Nanobody designs against a BTB domain-containing protein from Mycenaceae

A tyrosine on one of the target's helices offers a binder both an aromatic face and a hydroxyl. Nonpolar side chains lie beside it, with polar loops and a strand nearby. The target is a BTB domain-containing protein from Mycenaceae, possibly one domain of it, and the binder is a nanobody. All structures and binding effects described here are computed, not measured.

Target sequence: MSSPPAKRQRTEDAPITRSEIWKRDGSVVLQAANTRFRVHWSILEQSSTVFRYMQALSRPADQPSVDGCPVVEISADPRDVEQLLNALYIPTFLSQKALPLPTVGSLIRLGRKYQFKDLFDSAVARLTDEYPITLEDFDAVRG

Starting nanobody: DVQLVESGGGLVQPGGSLRLSCAASESVTDDNIDAWYRQGPGEQRELVAVIFPGNETGYADSVKGRFTISRDNAKNMVYLLMSNLRPEDTAVYYCNRNGDGPWGQGTQVTVSS

Co-folded model of the target and the binder:
Amino acid sequence: MSSPPAKRQRTEDAPITRSEIWKRDGSVVLQAANTRFRVHWSILEQSSTVFRYMQALSRPADQPSVDGCPVVEISADPRDVEQLLNALYIPTFLSQKALPLPTVGSLIRLGRKYQFKDLFDSAVARLTDEYPITLEDFDAVRG
Amino acid sequence: DVQLVESGGGLVQPGGSLRLSCAASESVTDDNIDAWYRQGPGEQRELVAVIFPGNETGYADSVKGRFTISRDNAKNMVYLLMSNLRPEDTAVYYCNRNGDGPWGQGTQVTVSS
């Protein structure tokens, strides 16, 4: 009698890791794939309309917590999340003379998805000022 | 700046229903986040319900399962259907777009026997 396919193998069990972005006094843990980031609701809410509403909404009864912080799972590439958080927490991040295109891309993707309006606008301006491509060209390459 | 005008409030008995309406001065689009807030006597304004881009919705714990937010882009309207109303739902209700002020006059909902 053949056993059913192993359900556990359909979920790749890479270990949960902590990002270097782990604020000691944080109030929320964002989880993107298997990477966790401990940050502040107040910083997210200040810059993102989506997070401003998410903080106030009903939470699942079974939501996990770490170090007293709720774990909020988000559907995003952890490398993109890292760049977004750097832009929020490092005041001079967007002042860098040569911001790499992959970094600009991360800010555009997550700035749009989570409505970080000022950050999105800054990233699009950086794209068009420093690279010979438009937002439409960028979106078309990504497909 | 968009103008949002609330209507549909009134006096209702516990267990009753009301539908609040929010008329927008500009087209309602799927790109906006529209929300209902309420402020009871002596209380701070609190989020009640939100509808996100792509029309996913969220609710405060106190109203989940009883209230439904929706919008109709063709009519430039955002709605809050309130069912099974309780005295603690008594408040002035405000709609808002993208969390921006200023706040309008709101519409009074009073739930009383």
């Amino acid at each position: 009698m053949s056993s059913p396919p192993a359900k556990r193998q359909r979920t790749e069990d890479a270990p949960i890791t902590r990002s270097e972005i782990w604020k000691r006094d944080g109030s929320v843990v964002l989880q993107a794939a298997n990477t966790r980031f401990r940050v502040h609701w107040s910083i997210l809410e200040q810059s993102s309309t989506v997070f401003r509403y998410m903080q106030a909404l009903s939470r699942p009864a079974d939501q996990p917590s770490v170090d007293g912080c709720p774990v909020v799972e988000i559907s995003a590439d952890p490398r993109d999340v890292e760049q977004l958080l750097n832009a929020l927490y490092i005041p001079t991040f967007l002042s860098q003379k040569a911001l790499p295109l992959p970094t600009v891309g991360s800010l555009i993707r997550l700035g749009r998805k989570y409505q970080f309006k000022d950050l999105f606008d800054s990233a699009v301006a950086r794209l068009t000022d420093e690279y010979p491509i438009t937002l439409e060209d960028f979106d078309a390459v990504r497909g | 700046d968009v103008q949002l005008v609330e209507s549909g409030g009134g006096l209702v008995q516990p267990g009753g229903s009301l539908r609040l309406s929010c008329a927008a001065s500009e087209s309602v689009t799927d790109d906006n986040i529209d929300a209902w807030y309420r402020q009871g006597p002596g209380e701070q304004r609190e989020l009640v319900a939100v509808i996100f881009p792509g029309n996913e919705t969220g609710y405060a714990d106190s109203v989940k399962g009883r209230f439904t937010i929706s919008r109709d882009n063709a009519k430039n309207m955002v709605y809050l259907l309130m069912s099974n109303l309780r005295p603690e739902d008594t408040a002035v209700y405000y709609c808002n777009r993208n969390g921006d002020g200023p706040w309008g006059q709101g519409t009074q909902v009073t739930v009383s026997s």

Numbering runs sequentially along each chain, with no antibody scheme. At the start, the binder's Ile33, Ala35, Tyr37, Leu47, Val50 and Phe52 gather around that tyrosine, target Tyr53. The binder's Tyr59 and Asp61 hydrogen-bond to target Ser58. Each change below is made in the binder, on the best design so far, and judged against it.

Gly99Leu, in CDR3, greatly increases predicted affinity. Glycine makes a backbone hydrogen bond to target Tyr53, whereas leucine packs against that residue, and the pose shifts. Binder Asp31 trades its backbone bond to target Gln115 for packing and a salt bridge with Lys113. Binder Leu47 reaches target Leu57, while binder Ile33 leaves target Thr49 and Val50. A nonpolar side chain plausibly suits the ring, though the new pose may share the credit. This becomes the best design so far.

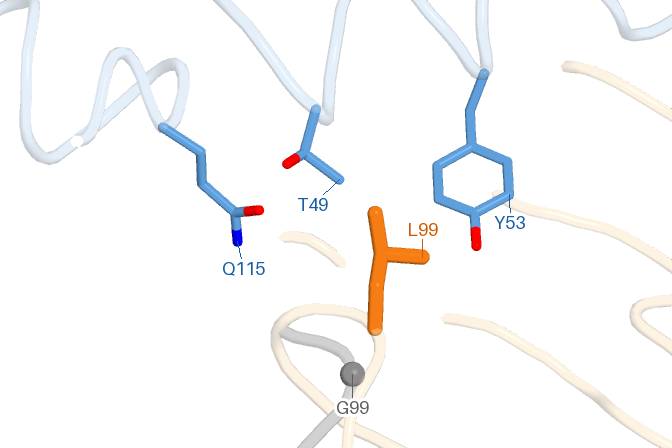
Gly99Leu near target Thr49, Tyr53 and Gln115, with the old binder laid onto the new pose, the old side chain in gray, the new in orange and target residues in blue. Dashes in these pictures mark polar contacts in a single prediction; some don't hold up in repeat predictions, and the text doesn't count them.

With Pro53Trp, in CDR2, the design is far inferior by the score. Proline rests against target Lys113 and Tyr114, but the tryptophan variant has no reliable pose to inspect. The large indole may not fit, or the loop may need proline's constrained backbone.

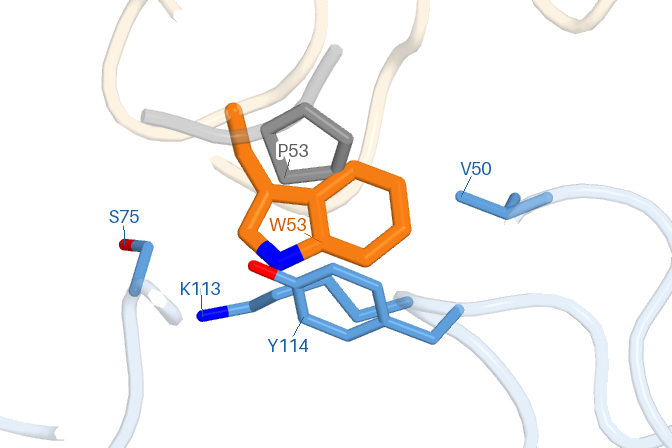
Pro53Trp laid onto the earlier pose, with target Val50, Ser75, Lys113 and Tyr114.

Phe52Arg, also in CDR2, is predicted to bind much more weakly. Phenylalanine lies on a hydrophobic patch formed by target Val50, Tyr53 and Met54. With arginine the binder cannot be placed with confidence, perhaps because a charged group is costly to bury there.

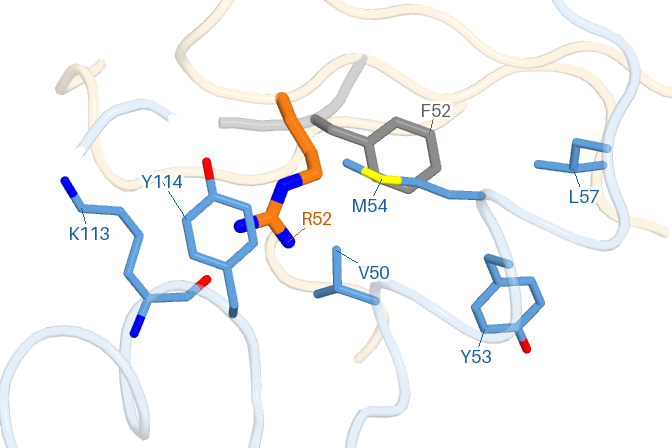
Phe52Arg laid onto the earlier pose, with target Val50, Tyr53, Met54, Leu57, Lys113 and Tyr114.

Asn55Ser, in CDR2, leaves predicted affinity about the same. Neither side chain keeps a steady contact with the target, which probably explains why one small polar residue can replace another. Asn55 stays.

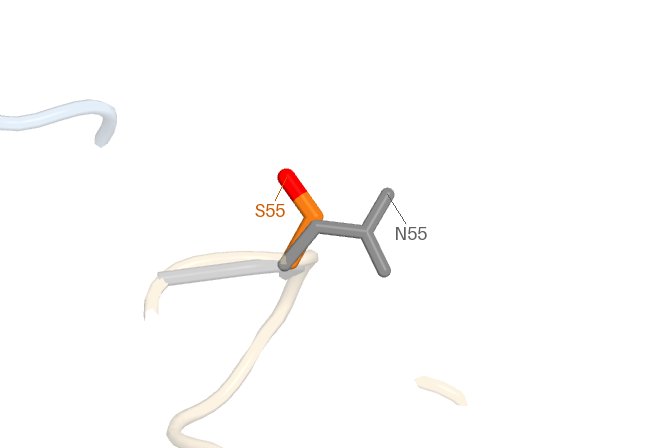
Asn55Ser, with no target residue close enough to be drawn.

For Asn98Tyr, in CDR3, predicted affinity decreases sharply. Asparagine's backbone hydrogen-bonds to target Gln115, which the tyrosine only grazes. Binder Ile33 regains target Val50, but binder Glu56 loses its packing on target Val72. The bulky ring may keep the backbone from sitting where the bond can form.

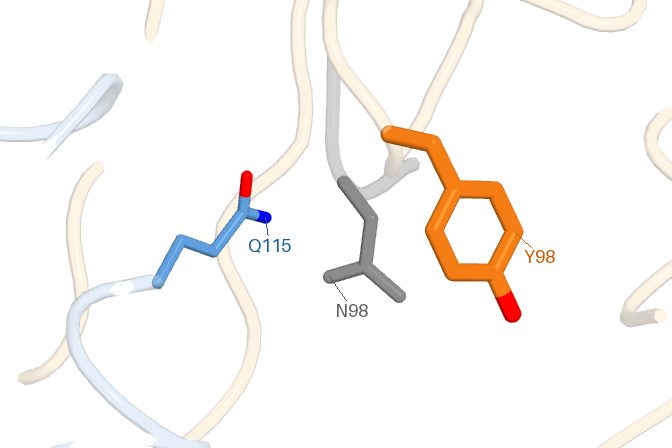
Asn98Tyr beside target Gln115.

Gly54Ala, in CDR2, is superior by the score. Glycine scarcely reaches target Ser75, while alanine packs against both Glu73 and Ser75. The added methyl seems to fill a small gap at the end of the target's strand. It is carried forward with Leu99 in the best design so far.

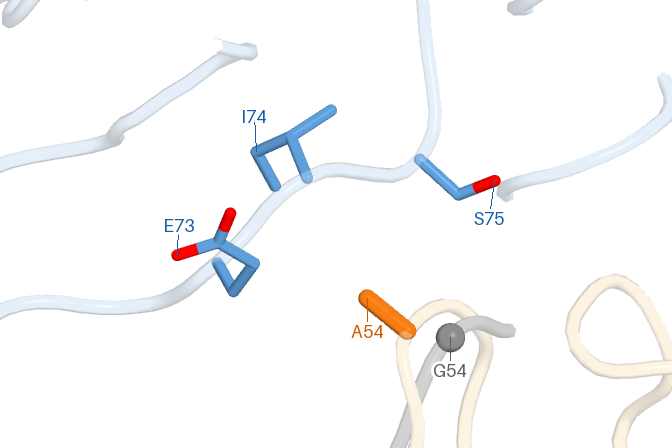
Gly54Ala beside target Glu73, Ile74 and Ser75.

The Pro53Asp design is predicted to bind far more weakly. In place of proline's packing on target Lys113 and Tyr114, aspartate forms a salt bridge with the lysine and hydrogen bonds to the tyrosine and the Ser75 backbone, and it packs on Ile74 and Ser75. Elsewhere, packing is lost between binder Asp31 and target Lys113, binder Phe52 and target Tyr53, and binder Ala54 and target Ser75. The new polar bonds apparently cannot repay the loosened fit and the cost of stripping water from a carboxylate.

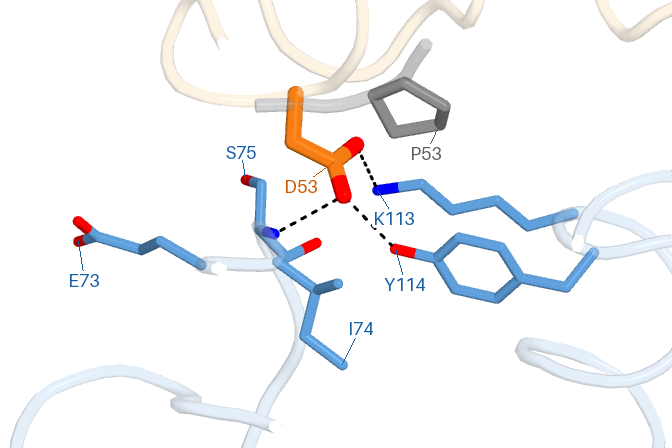
Pro53Asp among target Glu73, Ile74, Ser75, Lys113 and Tyr114.

Asn98Asp, in CDR3, is about level by the score. Aspartate keeps the backbone hydrogen bond to target Gln115. It is nearly the same shape as asparagine, so together with the tyrosine result this suggests that size matters more than charge here. The change is not kept.

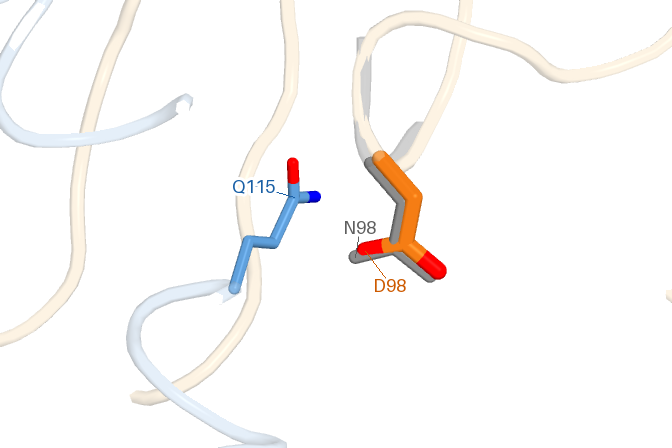
Asn98Asp beside target Gln115.

Phe52Asn, in CDR2, greatly decreases predicted affinity. The ring that covers target Val50, Tyr53 and Met54 is gone, and no dependable pose emerges. Since a small neutral amide fares poorly, as the long charged arginine does, the likely common cause is loss of the broad nonpolar surface.

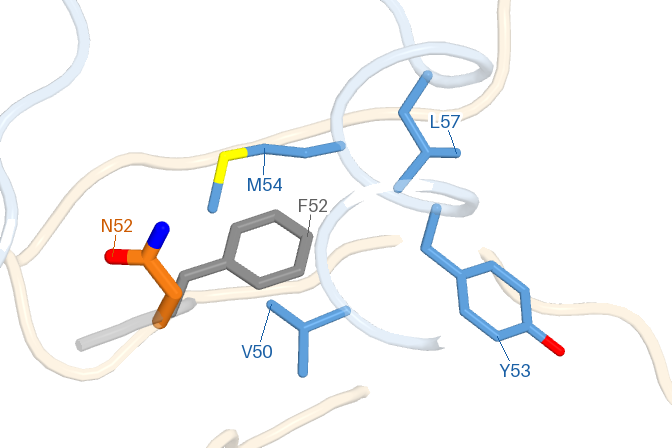
Phe52Asn laid onto the earlier pose, with target Val50, Tyr53, Met54 and Leu57.

Pro53Ala, in CDR2, gives a design that is much inferior by the score. Proline's contacts with target Lys113 and Tyr114 give way to an uncertain placement. Excess bulk or charge cannot explain this for alanine. All the replacements tried lack proline's ring, which probably both shapes the loop and fits the surface.

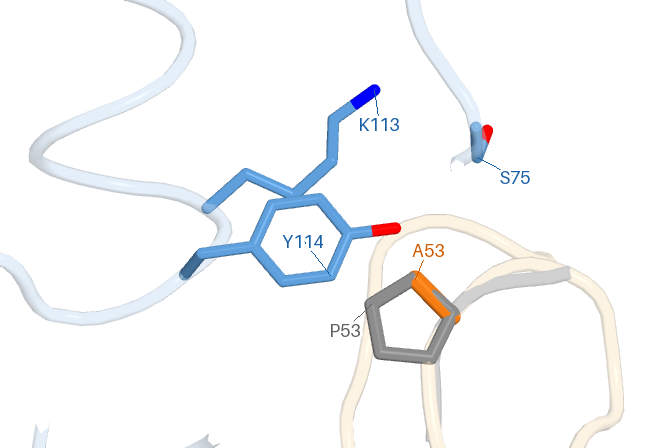
Pro53Ala laid onto the earlier pose, with target Ser75, Lys113 and Tyr114.

With Leu99Asp, in CDR3, the nanobody is predicted to bind much more weakly. Aspartate still packs on target Tyr53, and adds a backbone hydrogen bond to it and a salt bridge with target Arg52. The pose shifts, however, returning binder Ile33, Ala35 and Val50 to that tyrosine, as at the start. Binder Asp31 loses its hold on target Lys113 and Ser75. Set beside glycine and aspartate, leucine may matter as much for the pose it supports as for its own contact.

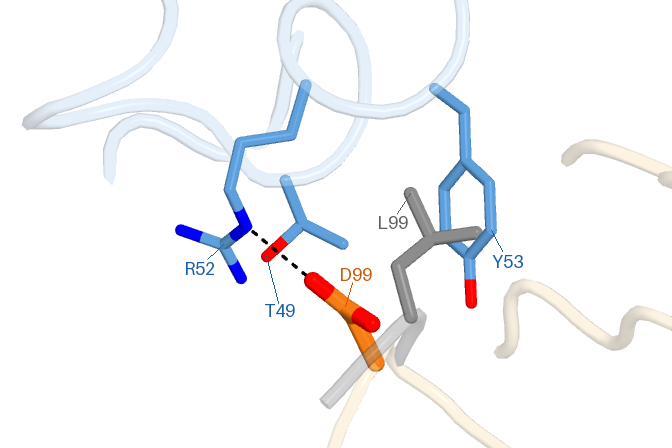
Leu99Asp near target Thr49, Arg52 and Tyr53, with the old binder laid onto the new pose.

Predicted affinity decreases steeply with Ala54Thr, in CDR2. Alanine sits against target Glu73 and Ser75, whereas threonine yields no trustworthy pose. The gap seems to take a methyl but not a branched side chain, which may also strain the loop.

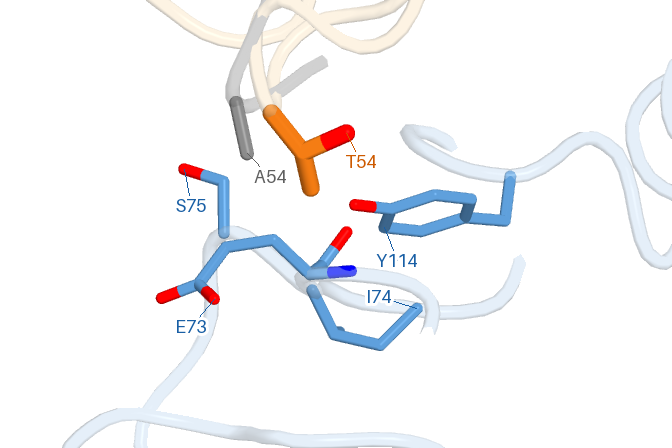
Ala54Thr laid onto the earlier pose, with target Glu73, Ile74, Ser75 and Tyr114.

Glu56Asp, in CDR2, is inferior by the score. Glutamate lies along target Val72 and Glu73 and hydrogen-bonds to the Glu73 backbone. Aspartate gives these up for a salt bridge with target Arg59. The charge is unchanged, so the extra methylene is probably what lets glutamate reach the strand.

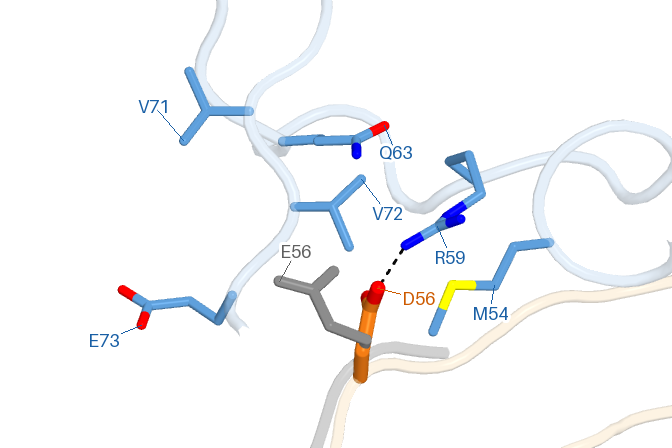
Glu56Asp near target Met54, Arg59, Gln63, Val71, Val72 and Glu73.

The Gly58Gln design, changed in CDR2, is predicted to bind far more weakly. Glycine only brushes target Leu57 and Ser58, and the glutamine variant has no well-defined pose, so contacts explain little. A side chain here may crowd the neighboring backbone bond between binder Tyr59 and target Ser58.

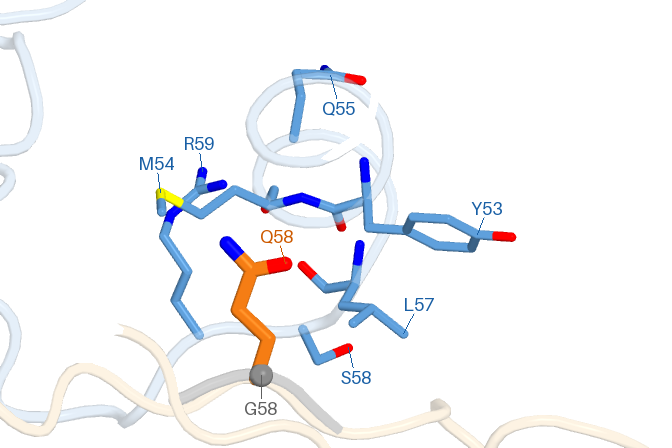
Gly58Gln laid onto the earlier pose, with target Tyr53, Met54, Gln55, Leu57, Ser58 and Arg59.

Asp31Glu, in CDR1, brings a large decrease in predicted affinity. Aspartate hydrogen-bonds to target Ser75, and packs and forms a salt bridge with Lys113. Glutamate keeps the charge, yet the complex is no longer modelled with confidence. The longer side chain may be unable to meet both partners at once.

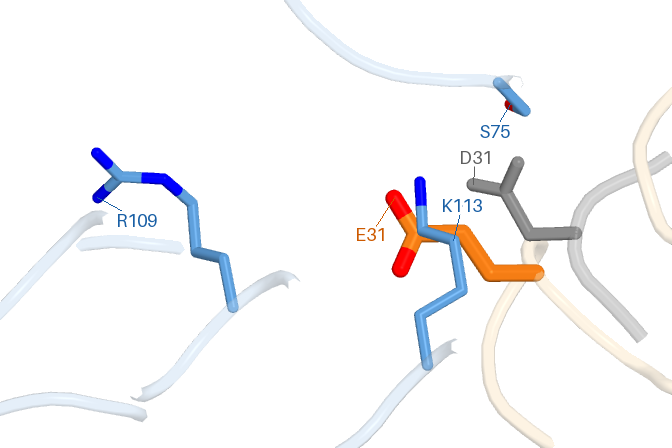
Asp31Glu laid onto the earlier pose, with target Ser75, Arg109 and Lys113.

The best design overall carries Gly54Ala and Gly99Leu. It is far superior to the start by the score, and its predicted interface is confident.

Final nanobody: DVQLVESGGGLVQPGGSLRLSCAASESVTDDNIDAWYRQGPGEQRELVAVIFPANETGYADSVKGRFTISRDNAKNMVYLLMSNLRPEDTAVYYCNRNLDGPWGQGTQVTVSS

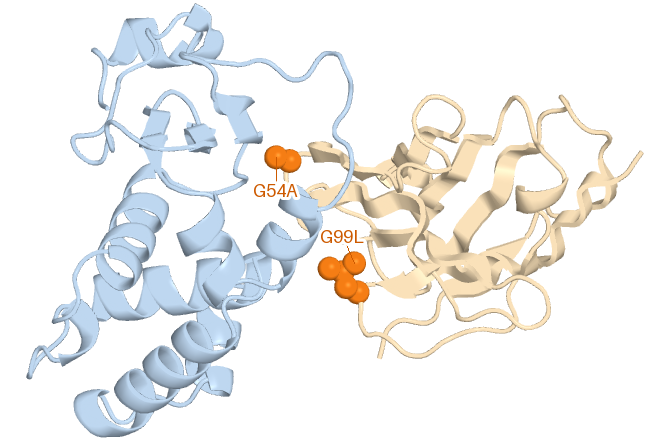
The whole final complex, with the target in pale blue, the binder in pale orange and the side chains that differ from the start as orange spheres.

Against this target, the predictions favor nonpolar cover for the patch formed by its Val50, Tyr53, Met54 and Leu57. The binder supplies an aromatic ring at position 52 and leucine at 99, supported by its Leu47 and Val50, which were not varied. Beside target Lys113, Tyr114 and Ser75, the favored binder residues are proline at 53, alanine at 54 and a short acid at 31. The longer glutamate at 56 suits the target's strand at Val72 and Glu73.

The predictions also favor keeping backbone hydrogen bonds within reach. Asparagine or aspartate at binder position 98 preserves the bond to target Gln115, and glycine at 58 probably leaves room for binder Tyr59 to pair with target Ser58. Binder position 55 accepts asparagine or serine. The changes to avoid are polar replacements at 52 or 99, loss of the proline, added bulk at 54, 58 or 98, and altered acid length at 31 or 56. In these models, a new salt bridge does not make up for disturbing the contacts already in place.